Designing a nanobody against a crAss001_48 related protein

The target was a crAss001_48 related protein from Burkholderiales: MTAGLMPHELRVVHEKNELDERLAKLNSFIAGEAFAKLDWEDSKLLVRQSGLMTQLQGVLADRIARFSAKK

The starting nanobody, numbered sequentially along its chain, was: QVQLVESGGGLVQAGGSLRLSCAASGRGAIILKYGWFRQAPGKERESVAAISYSSGGTHYADSVKGRFTISRDNSKNTVYLQMNSLKPEDTAVYYCAAFGLDLRDGGAQKEYWGQGTQVTVSS

Backbone model:
């Protein structure tokens, strides 16, 4: 699905892939036992971070879909 | 919107027990952690206990370890604080709190607090 993409389009795909990996790790931490012991304020910040990363993930997915649709 | 309502506070003699309940109601949020906090007159609010929704893992303040137990009943959307071996220094207003993602606000992180329930431990 990346065949024929321009260099800047490939960079967006790479960005999305790295975000997917980092978000999966963050969400695994939030689901795990260590999260329960984390300070309340730090816990809120991690959850806020996860929410923002999820929104960015959606935007990058939409941009990538437009790359393919134009070809 | 999520609402938290505490109950179970009251007056009890030292050495006694109380069970606090926190009923969560409302829609549009995914709650990720619940906590109990307390505030005594002239003191800052302090964390007492927390429970993570996904893992069920718990955390307690040192001053209550071994005496208090946080738990939840997911079928009733209710979190409990079982308080045993109560001491006069446990006298405070106890607050239920929660945070999670508010689905109505683009998945933004939101925090919710109850009104508080008074616990008074007499010597």
């Amino acid at each position: 699905m990346t065949a024929g993409l321009m260099p800047h389009e490939l960079r967006v795909v790479h960005e999305k892939n790295e975000l997917d990996e980092r978000l999966a790790k963050l969400n695994s931490f939030i689901a795990g036992e260590a999260f329960a012991k984390l300070d309340w304020e730090d816990s809120k910040l991690l959850v806020r971070q996860s929410g923002l990363m999820t929104q960015l993930q959606g935007v990058l997915a939409d941009r990538i879909a437009r790359f393919s649709a134009k070809k | 919107q999520v609402q938290l309502v505490e109950s179970g506070g009251g007056l009890v003699q030292a050495g006694g027990s109380l069970r606090l309940s926190c009923a969560a109601s409302g829609r549009g949020a995914i709650i990720l952690k619940y906590g109990w906090f307390r505030q005594a007159p002239g003191k800052e609010r302090e964390s007492v206990a927390a429970i993570s929704y996904s893992s069920g893992g718990t955390h307690y303040a040192d001053s209550v370890k071994g005496r208090f137990t946080i738990s939840r009943d997911n079928s009733k959307n209710t979190v409990y604080l079982q308080m045993n071996s109560l001491k006069p220094e446990d006298t405070a207003v106890y607050y239920c709190a929660a945070f999670g993602l508010d689905l109505r606000d683009g998945g933004a992180q939101k925090e919710y607090w109850g009104q508080g329930t008074q616990v008074t431990v007499s010597s």

All structures and binding effects described here were predicted by computer; none was measured in a laboratory.

1. The first candidate made the change G100K in the binder's CDR3, at a glycine with no lasting contact with the target. It was predicted to diminish binding, so the starting design remained the template. The lysine found no partner either, and although binder L101 now reached target G51, the contacts did not explain the loss.

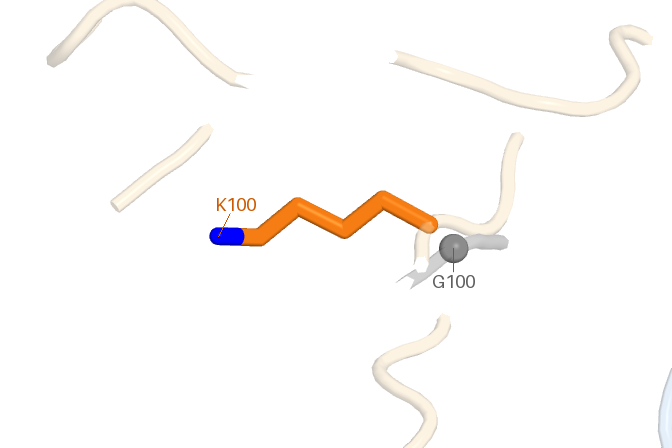
G100K, with the old residue in gray and the new in orange; target residues, blue in close-ups, are too distant to appear here. Dashes in these pictures mark polar contacts in a single prediction; the description keeps to bonds found in a majority of the models.

2. Next came G35A+G57H+F99S, one change in each CDR. The binder's G35 had grazed target W40 and its G57 target A36, while F99 lay against target F35, W40, S43, K44 and V47. A large drop in affinity was expected, and the template stood. No reliable bound arrangement emerged. Trading a broad hydrophobic contact for a small polar serine was a plausible cause, though the glycine replacements could have contributed.

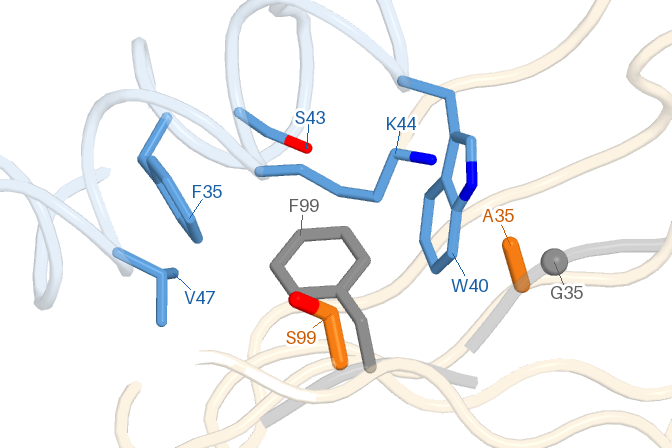
F99S and G35A, with target F35, W40, S43, K44 and V47.

3. Q109P replaced a CDR3 glutamine that rested on K44, V47 and R48 of a target helix. The proline was expected to reduce affinity and was not kept. It touched only R48, and binder S54 lost contact with target A31. Proline's short ring probably could not span the same surface, and may also have constrained the loop.

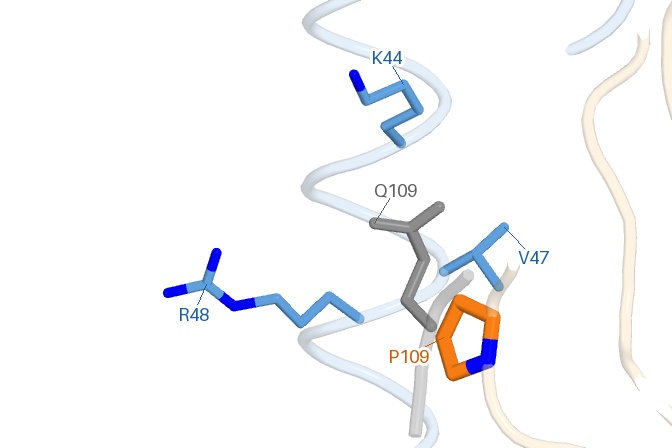
Q109P beside target K44, V47 and R48.

4. F99L exchanged the CDR3 ring lying against target F35, W40, S43, K44 and V47 for a smaller, branched side chain. This was predicted to boost binding, and the candidate became the template. Leucine kept all those partners except F35. Elsewhere, binder L32 reached target I30, and binder S55 formed hydrogen bonds to the backbone of target G32 and E33. A more compact hydrophobic residue may have let the neighboring loops settle closer.

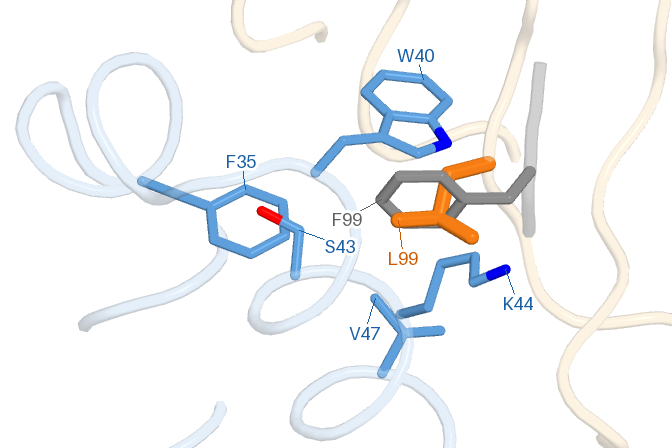
F99L among target F35, W40, S43, K44 and V47.

5. With L101M, the change fell on a CDR3 leucine that leaned on target V47. Predicted binding stayed about level, leaving the template as it was. Methionine met the same valine, and the backbone of binder T58 gained a hydrogen bond to target K37. Either hydrophobic side chain apparently covered this spot adequately.

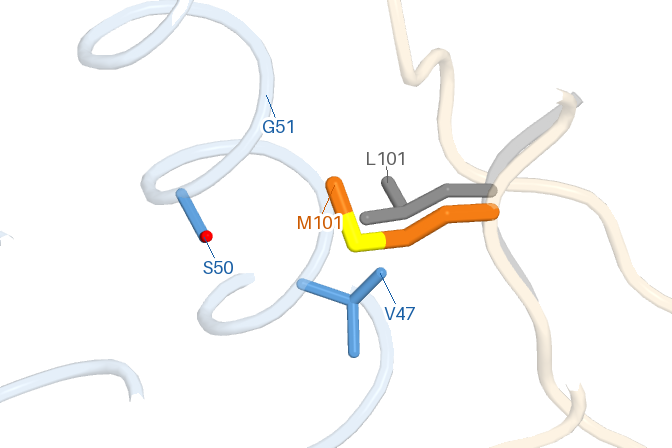
L101M near target V47, S50 and G51.

6. K33V+T58W+E111D spanned all three CDRs. Binder K33 had hydrogen-bonded to target S43 and the backbone of F35 and L38, while touching F35, A36 and W40. Binder T58 had only brushed target A36 and K37. Binder E111 had a hydrogen bond to target W40 and a salt bridge with K44, close to the like-charged E41. Together the changes were predicted to diminish binding sharply, and were dropped. V33 still touched F35 and W40 but made no hydrogen bonds, while D111 kept the salt bridge without the W40 bond. Binder G106 also lost its bond to target Q55. New backbone-mediated bonds from binder W58 and S54 to target K37 and A31 apparently could not compensate, but no single change could be blamed.

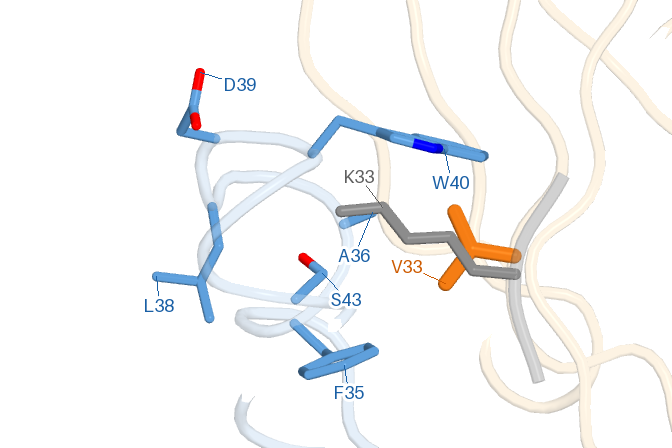
K33V with target F35, A36, L38, W40 and S43.

7. E111R reversed the charge of the CDR3 glutamate that bonded to target W40 and paired with target K44. Affinity was expected to fall steeply, so the template was retained. The binder could not be placed on the target with confidence. Although the nearby target E41 might seem to invite a positive charge, arginine probably repelled K44 and could not accept a hydrogen bond from the tryptophan.

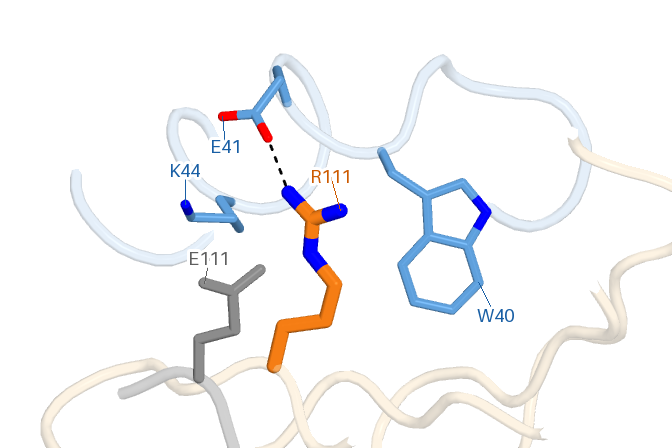
E111R beside target W40, E41 and K44.

8. In CDR1, G35S added a small side chain where glycine had scarcely met target W40. The candidate was predicted to bind much as before and was not adopted. Serine rested on W40, but binder K33 lost its contact with that residue. Binder S55 gained a backbone hydrogen bond with target A31, and binder H59 reached target A36. The gains and losses seemed to cancel.

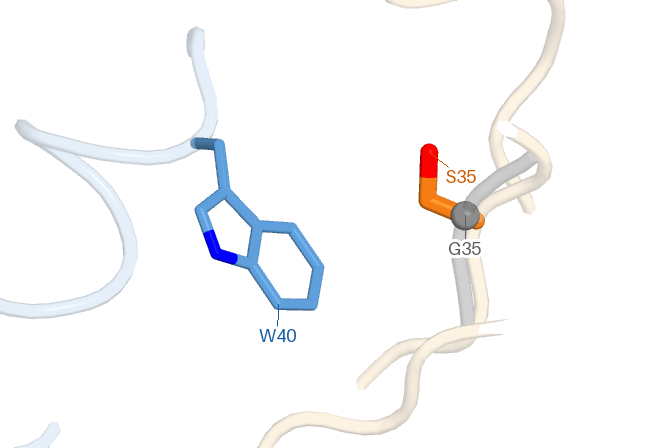
G35S next to target W40.

9. L32K put a lysine in place of the CDR1 leucine that touched target I30 and V47. The change was expected to enhance affinity, and it joined F99L in the template. Lysine touched the same two residues and formed no new salt bridge, so the contacts did not account for the gain. Its hydrocarbon stem may have stood in for leucine while its charged tip stayed in water.

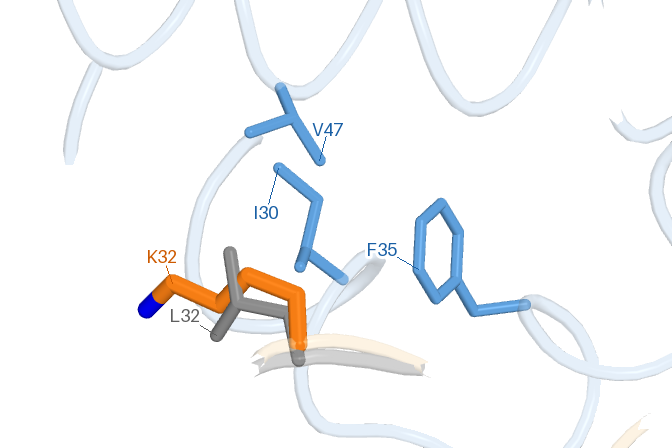
L32K with target I30, F35 and V47.

10. E111D, now on its own, shortened the binder's acidic partner for target W40 and K44. Little difference in affinity was predicted, and the template kept glutamate. Aspartate preserved both the hydrogen bond and the salt bridge and no longer sat close to target E41, while a few contacts shifted elsewhere. The negative charge thus seemed to matter more than side-chain length. This pointed toward K33V or T58W in the sixth candidate, although the template had since changed.

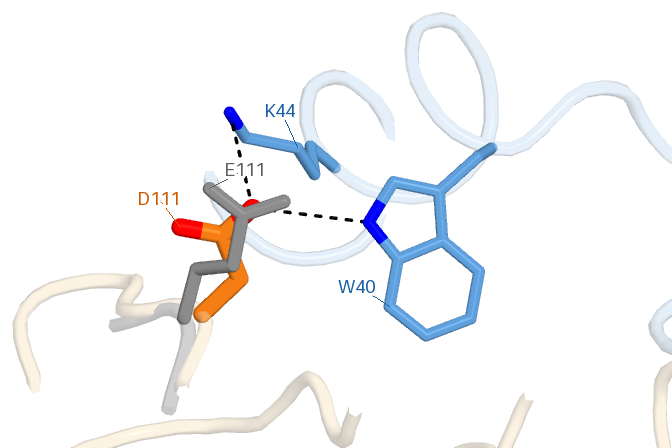
E111D facing target W40 and K44.

11. The next candidate carried A29V+S52A+Q109M. In the binder, A29 of CDR1 had no stable target contact, S52 of CDR2 hydrogen-bonded to the backbone of target G32, and Q109 lay along target K44, V47 and R48. The combination was predicted to boost binding, and all three changes entered the template. V29 still had no steady partner, A52 gave up the hydrogen bond and rested on target A36, and M109 covered V47 and R48. Nonpolar side chains may have suited the alanine, the valine and the arginine's hydrocarbon stem, but their shares of the gain could not be separated.

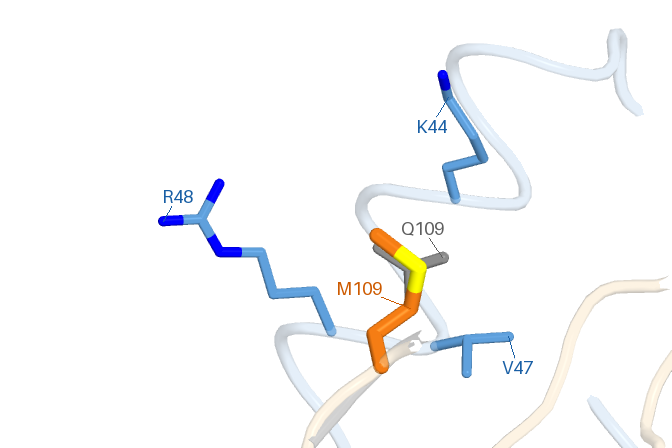
Q109M alongside target K44, V47 and R48.

12. K33T+S54T+H59I altered CDR1 and CDR2. Binder K33 had hydrogen-bonded to target S43 and the backbone of F35, A36 and L38, while binder S54 touched target A31 and binder H59 touched target K37. This set was expected to reduce affinity and was left behind. T54 and I59 kept their predecessors' partners, and the backbone of binder T58 bonded to K37, but T33 retained only a contact with target W40. Threonine was probably too short to reach the lysine's bonding partners, though that change was not tested alone.

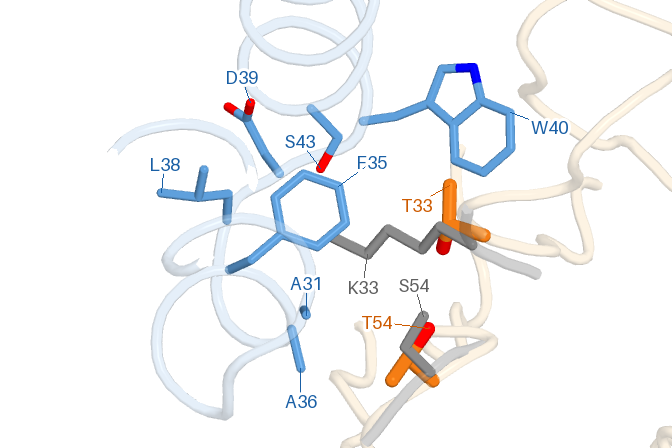
K33T and S54T, with target A31, F35, A36, L38, W40 and S43.

13. T58M lengthened a CDR2 residue that only skimmed target A36 and K37. Predicted affinity hardly moved, and threonine stayed in the template. Methionine made the same marginal contacts, suggesting that this side chain had little access to the target.

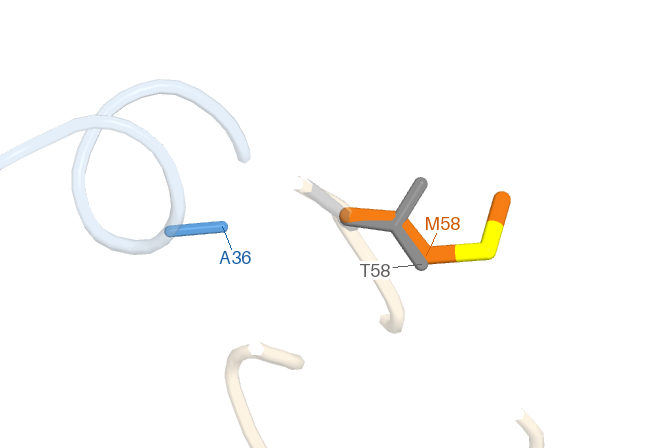
T58M near target A36.

14. S54H+G100M+L101Y enlarged three binder residues. S54 had rested on target A31, G100 had grazed target V47, and L101 had covered target V47 and G51. The trio was predicted to diminish binding, so the template held. H54 and M100 had the same contacts as before, while Y101 kept its partners and added contact and a hydrogen bond with target S50. These contacts did not explain the decline. Both candidates that replaced G100 had fared worse, hinting that CDR3 benefited from glycine's backbone freedom.

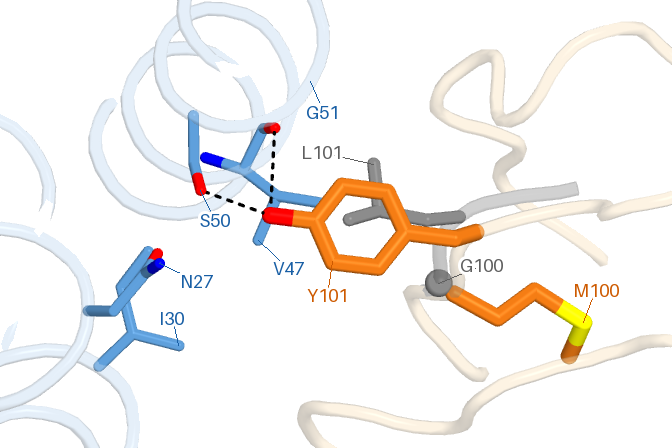
L101Y and G100M, with target N27, I30, V47, S50 and G51.

15. E111K placed a lysine where the binder's glutamate had engaged target W40 and K44. It was expected to reduce affinity greatly and was discarded. The hydrogen bond and salt bridge both vanished, leaving K111 close to the positive charge of K44. Attraction had apparently turned to repulsion, a reading that also fitted the steep loss with arginine and the tolerance of aspartate.

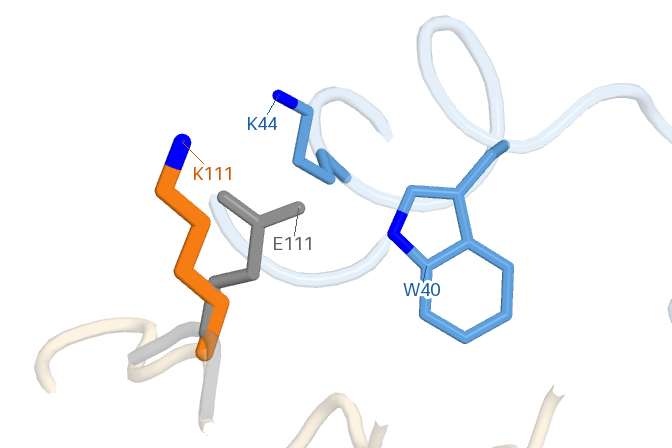
E111K beside target W40 and K44.

16. K33I+A52Y+S55R changed CDR1 and CDR2 together. Binder K33 had held its hydrogen bonds to target F35, A36, L38 and S43. Binder A52 had sat against target A36, and binder S55 had touched target G32 and E33, bonding to the backbone of G32. A severe loss of binding was predicted, and the template was unchanged. With no dependable model of the complex, new contacts could not be assigned. Isoleucine's side chain could not supply the lysine's hydrogen bonds, and the bulky tyrosine and arginine may have crowded a close-fitting surface.

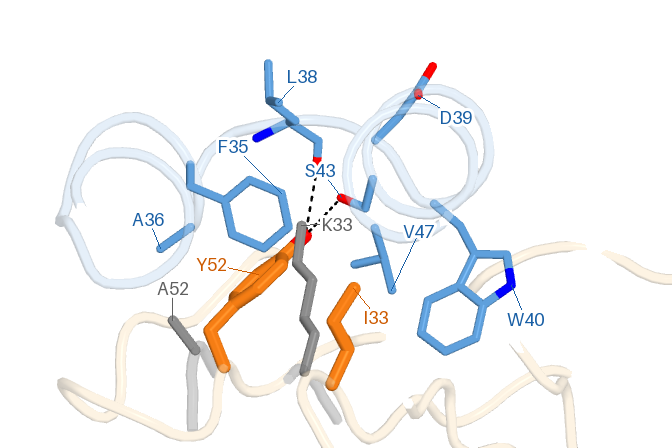
K33I and A52Y, with target F35, A36, L38, W40, S43 and V47.

The best design overall was the eleventh candidate, which carried A29V+L32K+S52A+F99L+Q109M. It was predicted to bind far better than the starting nanobody, with a confidently modelled interface.

Its sequence was: QVQLVESGGGLVQAGGSLRLSCAASGRGVIIKKYGWFRQAPGKERESVAAIAYSSGGTHYADSVKGRFTISRDNSKNTVYLQMNSLKPEDTAVYYCAALGLDLRDGGAMKEYWGQGTQVTVSS

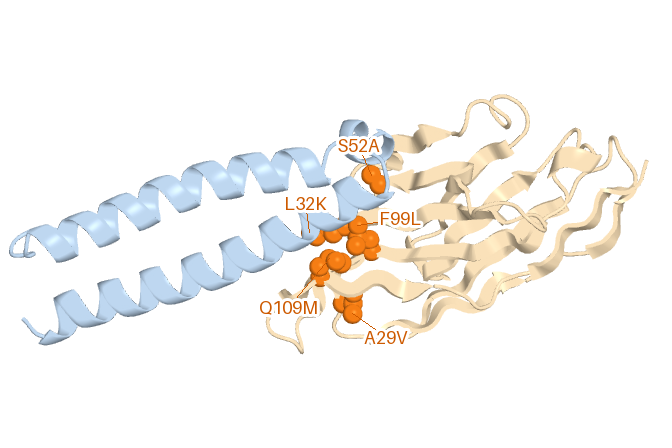
The whole final complex, with the target in pale blue, the binder in pale orange and side chains that differ from the start as orange spheres.

The predictions favored a binder with two polar anchors. One was a lysine at position 33, long enough to hydrogen-bond to target S43 and the backbone of F35, A36 and L38. Every candidate lacking it fared worse, although each also carried other changes. The other was an acidic residue at position 111, glutamate or aspartate, to engage target W40 and K44.

Around these anchors, the predictions favored nonpolar contact with the target's helical surface. At binder position 99, against target W40, S43 and K44, leucine was preferred to phenylalanine, while binder F37 and A97 also lay against W40. Target V47 was met by leucine or methionine at binder position 101, by lysine in preference to leucine at 32, and by methionine at 109, which was adopted only as part of a group. In CDR2, the small A52, S54 and S55 fitted against the target stretch from A31 to A36. Binder H59 on target K37 and a backbone hydrogen bond from binder G106 to target Q55 completed the interface.

The predictions argued most clearly against a positive charge at binder position 111, and also against proline at 109 and lysine in place of G100. Serine at 99, methionine at 100 and bulky residues at 52 and 55 were suspect, though seen only in combinations. An extra hydrogen bond was no guarantee of better predicted binding.